Student: The target is a bacterial glyoxalase/bleomycin resistance/dioxygenase family protein.

Target sequence: MAISKVTNVYYVVPDMDAAVAFYRDTLGLNVKFKDGDKWTQFDVGGTQVAIATPAPGQVDPGSNATVVLQVDDLATTRDELTAQGIAVSEVVGMGDHGSFFTCRDPAGNVVQFFARA

Starting nanobody: QVQLVESGGGMVQPGGSLRLSCAASGFTFSKHLMSWVRRAPGKGPEWVSTISGDGDSTSYADSVKGRFTISRDNAKNTLYLQMNSLKPEDTALYYCTAINFSPGGYSYDDDEYWGQGTQVTVSS

Here is the predicted structure of the unmutated complex.
């Protein structure tokens, strides 16, 4: 298992427009890019912070932020966690870009693992 | 190796139109989320518009909605920005950017490419 970097940290929100108004207008963060109502990314001093609307495999809105850890080989990472007794989610495909799965730490916080295709 | 080259800028009176182009090479254009970002004199970068890799999803900053249209031609590896009803506050250096973003994904790759920019000046 070789975790190479944090790609971003994101919150799941029910209403993208309302969340963008908070992060952009109230907090003064600069939008880096926006994919419709699915995802808005901010660059905060080089740190990637984002908000997303709900999708399969994600936490409910109002939960803690989700950290995304990049790995070289998703299947190997998933198997290694399973071998250690960690419950892992099904793999969610992201088309030609890659795939991810999640697990929970002992406190129940969601951790997301991403690998490129 | 990676190149983004903007063109189509110029001087125009308020109410006028311009069409910006961004020629891309050195990466898989259709897999990249493409954006226009502008930088007015003395100001930081301002996101203008984003288009998904397949072209089906577009987003605009409030300040340009209804006036600007982003599009792409994946066969020509070219991004466009049609700018209509131009205002003095649209005066800026316009950059094309490419971001490796996974559709429906919650990940950002650190592959972010910027062009050199093309100047748009709107003055009477």
């Amino acid at each position: 298992m070789a975790i190479s970097k944090v790609t971003n940290v994101y919150y799941v929100v029910p209403d993208m427009d309302a969340a963008v108004a908070f992060y952009r207008d109230t907090l003064g963060l600069n939008v880096k890019f926006k994919d419709g109502d699915k995802w808005t990314q901010f660059d905060v001093g080089g740190t990637q912070v984002a908000i997303a609307t709900p999708a399969p495999g994600q936490v409910d809105p109002g939960s803690n932020a989700t950290v995304v850890l990049q790995v070289d080989d998703l299947a190997t990472t998933r198997d290694e966690l399973t071998a250690q007794g960690i419950a892992v989610s099904e793999v969610v495909g992201m088309g030609d870009h890659g795939s991810f799965f999640t697990c929970r730490d002992p406190a129940g916080n969601v951790v997301q693992f991403f690998a490129r295709a | 190796q990676v190149q983004l080259v903007e063109s189509g800028g110029g001087m125009v009176q308020p109410g006028g139109s311009l069409r910006l182009s961004c020629a891309a090479s050195g990466f898989t254009f259709s897999k990249h989320l493409m954006s226009w970002v502008r930088r007015a004199p003395g100001k930081g970068p301002e996101w203008v518009s984003t288009i998904s890799g397949d072209g089906d999803s577009t987003s605009y900053a409030d300040s340009v909605k209804g006036r600007f249209t982003i599009s792409r031609d994946n066969a020509k590896n070219t991004l466009y920005l049609q700018m209509n009803s131009l205002k003095p506050e649209d005066t800026a250096l316009y950059y094309c950017t490419a971001i490796n973003f996974s559709p429906g994904g919650y990940s950002y790759d650190d592959d972010e490419y910027w062009g050199q920019g093309t100047q748009v000046t709107v003055s009477s």

All structures and outcomes here come from computed predictions, not from measurements.

Numbering each chain sequentially, round one is p.Ile99Asp + p.Ser102Trp in the binder's CDR3. What comes of replacing residues that rest on target Phe33 and Met94, respectively?

Tutor: Computed binding goes down, and no reliable pose emerges. A charge against target Phe33 may be costly, though the bulky tryptophan could also be responsible.

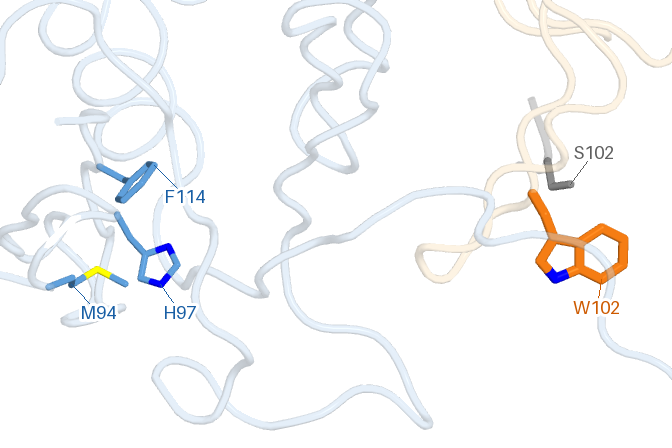
Binder p.Ser102Trp near target Met94, His97 and Phe114, with the old side chain gray, the new orange and target residues blue. Each close-up shows one of several predicted models, with close polar atoms joined by dashes; the text counts only contacts that most of the models share.

Student: Binder Ser57 hydrogen-bonds to target Asp35, and binder Asp110 pairs with target Lys5. What about p.Ser57Asn + p.Asp110Gln?

Tutor: Predicted binding holds level. The asparagine only grazes target Asp35, while the glutamine hydrogen-bonds to target Thr7 and Gln41, perhaps compensating. Neither mutation is kept.

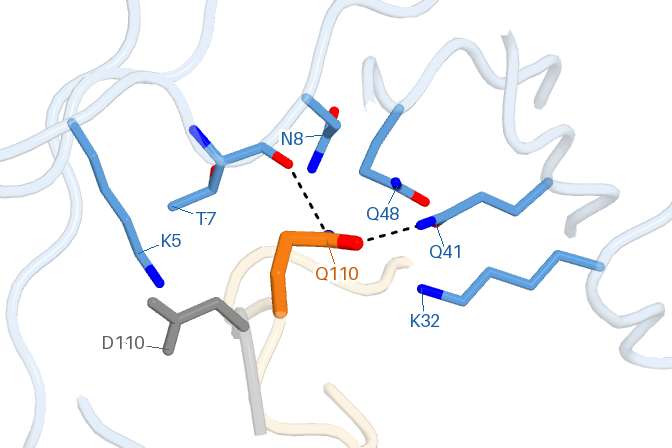
Binder p.Asp110Gln with target Lys5, Thr7 and Gln41.

Student: And p.Phe101Tyr + p.Pro103Phe + p.Gly104Phe? The original phenylalanine lies against target Phe33, Asp35 and Trp39, the proline brushes target Met94, and the glycine has no steady partner.

Tutor: Computed binding is essentially unchanged, so the start remains the working design. The tyrosine adds hydrogen bonds to target Asp35 and His97, and both new phenylalanines reach target Ala55. The contacts don't explain why nothing is gained.

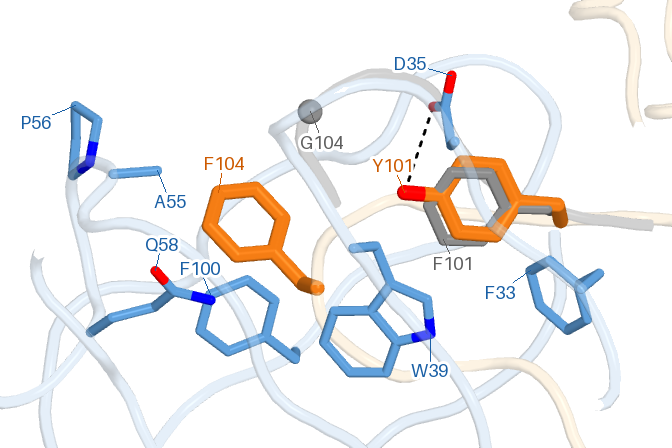
Binder p.Gly104Phe + p.Phe101Tyr near target Asp35, Trp39 and Ala55, with the old binder overlaid on the new pose.

Student: Next is p.Ser59Asn + p.Asn100Glu + p.Gly105Tyr. Binder Ser59 hydrogen-bonds to the backbone of target Lys34 and Gly36; the others skim target His97, Arg116 and Trp39.

Tutor: This is predicted to bind worse, with no dependable pose. Disturbing the serine's bonds is one possible cause.

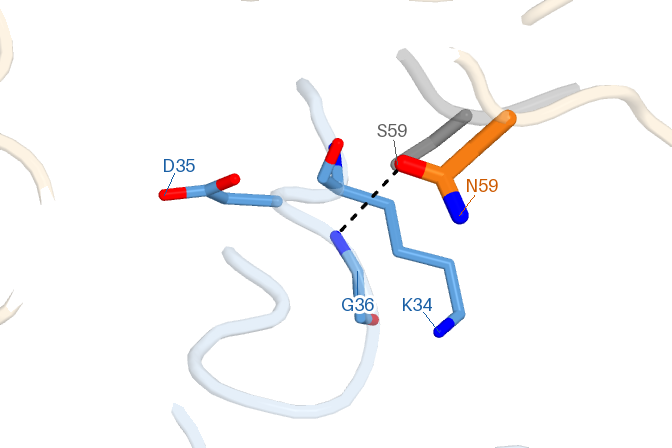
Binder p.Ser59Asn with target Lys34, Asp35 and Gly36.

Student: How about p.Leu33Pro + p.Ser59Ala, changing that serine and a CDR1 leucine touching target Phe33?

Tutor: Computed binding falls sharply, and the binder cannot be placed with confidence. Alanine lacks the bonding hydroxyl and proline may distort the backbone, so either could matter.

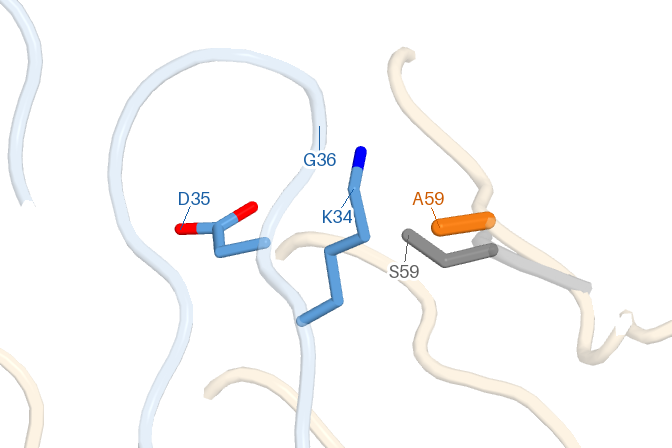
Binder p.Ser59Ala beside target Lys34 and Gly36.

Student: Then p.Ser102Gly + p.Ser107Gly? The first serine touches target Met94; the second brushes target Thr7, Asn8 and Trp39.

Tutor: Predicted binding hardly moves, and neither is kept. Contact with target Met94 fades, possibly offset by a backbone bond from binder Gly107 to target Asn8.

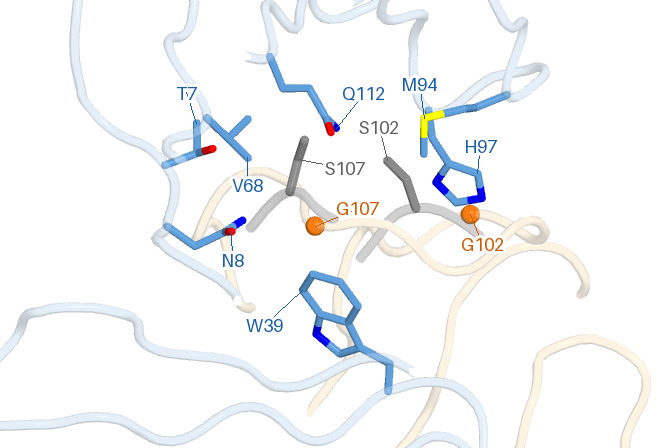
Binder p.Ser107Gly + p.Ser102Gly near target Asn8, Trp39 and Met94.

Student: What of p.Ser35Tyr + p.Ser59Arg + p.Glu112Asp? Besides the binder's backbone-bonding Ser59, it replaces a serine grazing target Phe33 and a glutamate paired with target Lys32.

Tutor: It is predicted to bind far worse, without a trustworthy pose. Large replacements may crowd the interface, and the shorter acid may miss its partner.

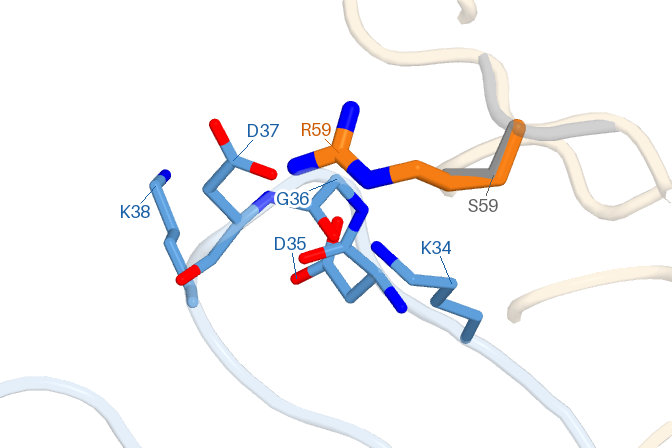
Binder p.Ser59Arg overlaid on the earlier pose, near target Lys34, Asp35 and Gly36.

Student: And p.Leu33Trp + p.Tyr108Trp + p.Asp110Tyr? The leucine meets target Phe33, the tyrosine target Lys32 and Gln48, and the aspartate target Lys5.

Tutor: Computed binding drops steeply, leaving the pose uncertain. Added bulk is a plausible cause, though no single mutation can be blamed.

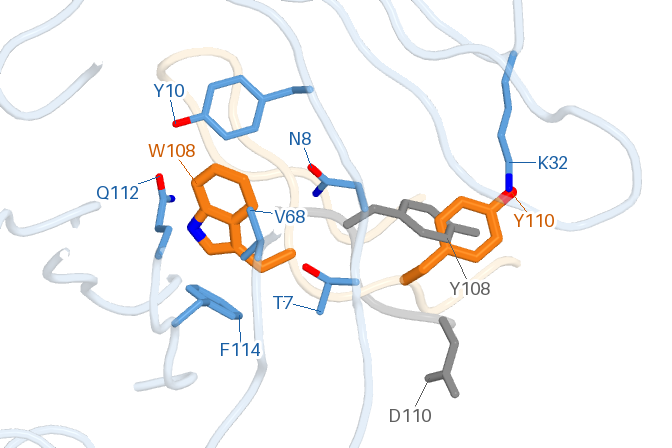
Binder p.Tyr108Trp + p.Asp110Tyr overlaid on the earlier pose, near target Asn8, Lys32 and Phe114.

Student: Binder Pro103 skims target Met94, while binder Tyr106 leans on target Trp39 and bonds through its backbone to target Asn8. What does p.Pro103Phe + p.Tyr106Gly do?

Tutor: Computed binding goes up, making this the working design. The phenylalanine settles against target Lys38 and Trp39, and binder Gly105 gains backbone bonds to target Thr7 and Asn8. The new glycine may let the loop resettle, since the same phenylalanine brings no gain in its earlier combination.

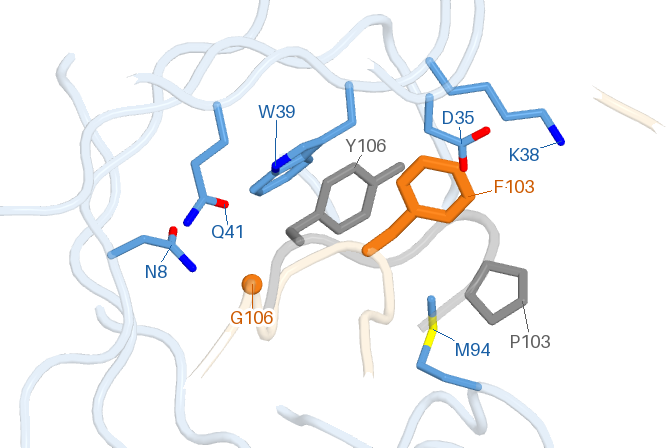
Binder p.Pro103Phe + p.Tyr106Gly near target Asn8, Lys38 and Trp39, with the old binder overlaid on the new pose.

Student: Next, p.Phe101Tyr + p.Ser107Gly + p.Tyr108Asp? The phenylalanine now contacts target Phe33, Asp35, Trp39 and His97, the serine target Phe33 and Gln41, and the tyrosine target Lys5.

Tutor: This is predicted to bind better, and all three carry forward. Binder Tyr101 hydrogen-bonds to target Asp35, the glycine's backbone bonds to target Gln41, and the aspartate forms salt bridges with target Lys5 and Arg116. Matching those positive charges probably contributes.

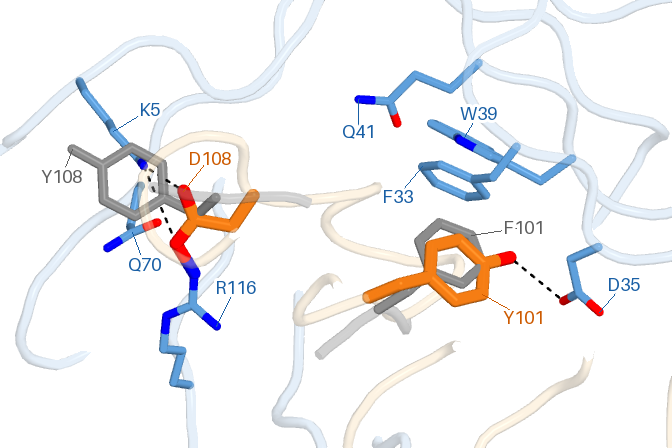
Binder p.Phe101Tyr + p.Tyr108Asp with target Lys5, Asp35 and Arg116.

Student: What about p.Phe103Val + p.Gly107Leu? Here the phenylalanine only brushes target Trp39 and Met94, and the glycine bonds to target Gln41.

Tutor: Computed binding goes down. Valine meets target Lys38 and Trp39, and leucine reaches target Lys32 and Phe33, but binder Thr50 loses its bond to target Lys34. The leucine may nudge the interface out of alignment.

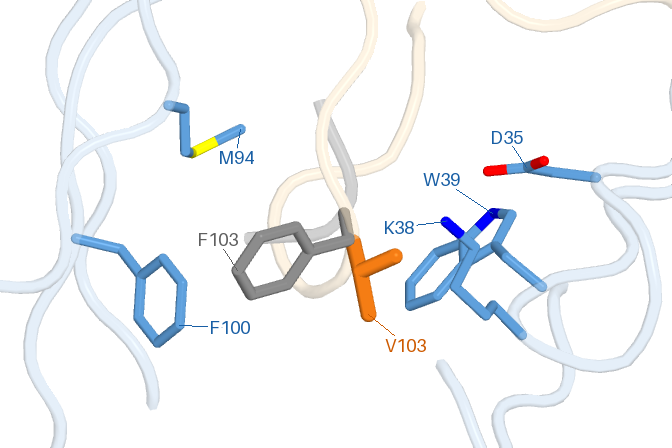
Binder p.Phe103Val near target Lys38, Trp39 and Met94.

Student: And p.Asn100Leu + p.Gly104Phe + p.Gly105Val? The asparagine hydrogen-bonds to target Arg116, and the glycine backbones to target Gln112, Thr7 and Asn8.

Tutor: Predicted binding rises, giving a new working design. Binder Phe104 nestles among target Tyr10, Val12, Ala52, Ala55 and Gln58. Valine covers target His97, Phe100 and Phe114, and leucine also touches His97. Together they likely bury greasy surface that glycines cannot.

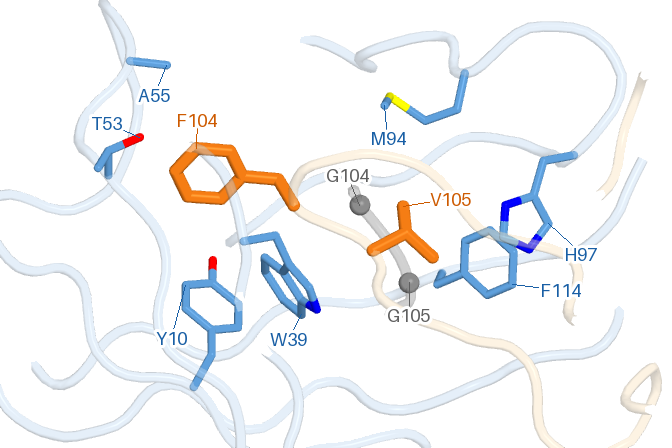
Binder p.Gly104Phe + p.Gly105Val with target Tyr10, Ala55, His97 and Phe114.

Student: Binder Lys31 pairs with target Asp96, and binder Phe103 rests on target Lys38 and Trp39. How does p.Lys31Met + p.Phe103Asp fare?

Tutor: It is predicted to bind worse. Methionine keeps contact but loses the salt bridge. The new aspartate pairs with target Lys38 yet sits near target Asp35, probably repelling it. Binder Phe104 also leaves target Tyr10, Val12 and Ala52.

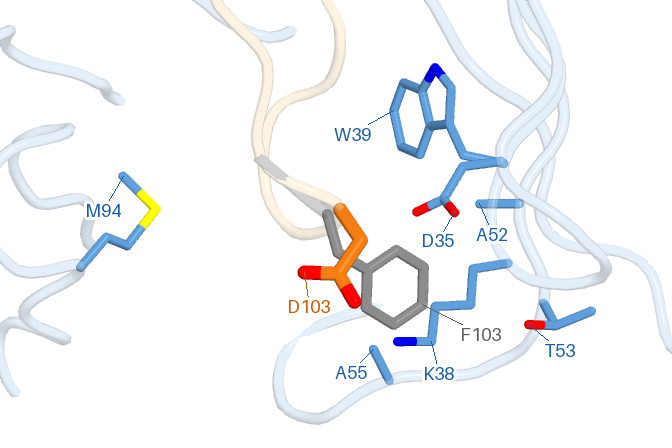
Binder p.Phe103Asp beside target Asp35, Lys38 and Trp39.

Student: Then p.Ser57Asn + p.Gly106Val? The serine bonds to target Asp35 and Gly36; the glycine skims target Asn8, Trp39, Gln41 and His97.

Tutor: Computed binding goes far down. Valine presses on target Phe33, Trp39 and Gln41, binder Val105 loses its bond to target Asn8, and asparagine misses target Gly36. Because that asparagine is tolerated in round two, crowding by the new valine seems the likelier cause.

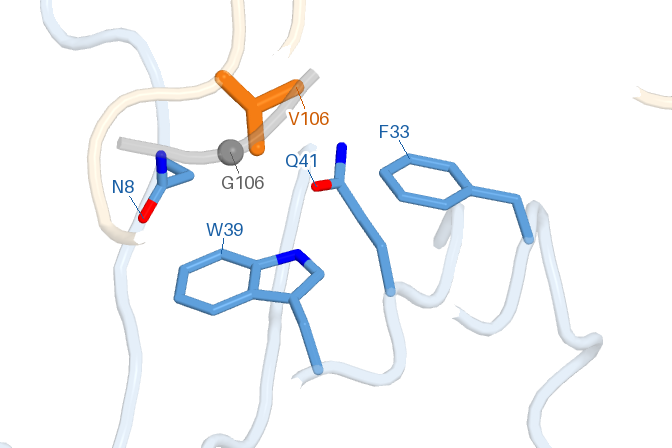
Binder p.Gly106Val with target Asn8, Phe33, Trp39 and Gln41.

Student: What of p.Val105Tyr + p.Gly107Trp? The valine covers target His97, Phe100 and Phe114, and the two backbones bond to target Asn8 and Gln41.

Tutor: It is predicted to bind much worse. Tyrosine reaches target Met94 and tryptophan target Lys32 and Phe33, but both backbone bonds vanish, and binder Phe104 again loses contacts. One or both rings are probably too large.

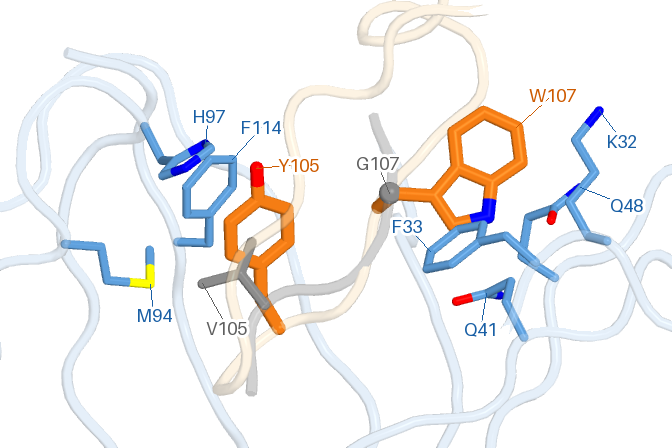
Binder p.Val105Tyr + p.Gly107Trp near target Phe33, Gln41, His97 and Phe114.

Student: And p.Ser57His + p.Phe103Thr + p.Asp110Asn? The serine bonds to target Asp35 and Gly36, the phenylalanine meets target Lys38 and Trp39, and the aspartate pairs with target Lys5.

Tutor: Computed binding declines. Histidine loses the serine's bonds, threonine retains only target Lys38, and asparagine trades the salt bridge for a hydrogen bond. Binder Phe104 slips from target Tyr10, Val12 and Ala52 too, so several losses may add up.

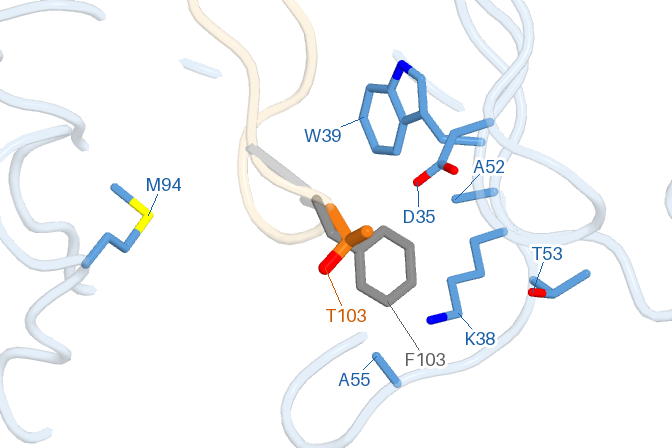
Binder p.Phe103Thr beside target Lys38 and Trp39.

Student: Which design comes out best?

Tutor: Round twelve's, which is predicted to bind far better than the start, with a moderately confident interface. It carries p.Asn100Leu + p.Phe101Tyr + p.Pro103Phe + p.Gly104Phe + p.Gly105Val + p.Tyr106Gly + p.Ser107Gly + p.Tyr108Asp.

Final sequence: QVQLVESGGGMVQPGGSLRLSCAASGFTFSKHLMSWVRRAPGKGPEWVSTISGDGDSTSYADSVKGRFTISRDNAKNTLYLQMNSLKPEDTALYYCTAILYSFFVGGDDDDEYWGQGTQVTVSS

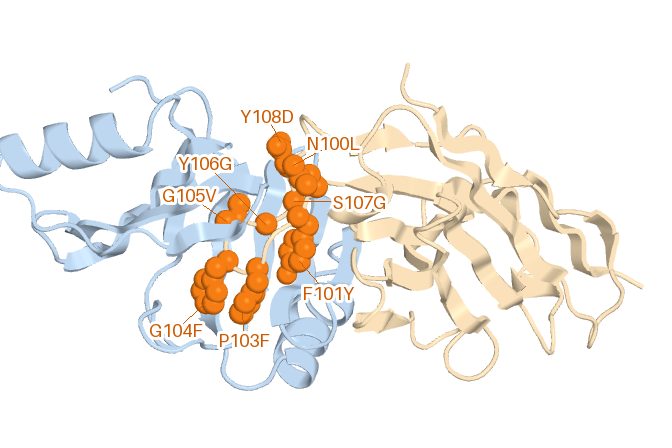
The final complex, with the target pale blue, the binder pale orange and side chains that differ from the start as orange spheres.

Student: What does this target want from a binder?

Tutor: The predictions favor hydrophobic binder residues Leu33, Trp47, Ile99 and Tyr101 around target Phe33, with small hydroxyl-bearing residues at binder 50, 57 and 59 bonding along target Lys34 to Gly36. In the binder's CDR3, they favor aromatic rings at 103 and 104, modest hydrophobes at 100 and 105, glycines at 106 and 107, and acids at 108 to 110 facing target Lys5 and Arg116.

They disfavor replacing binder Ser59 or Leu33, a ring at 105, bulk at 106 or 107, and an acid at 103 beside target Asp35. Since the mutations come in groups, each single-position preference remains an inference.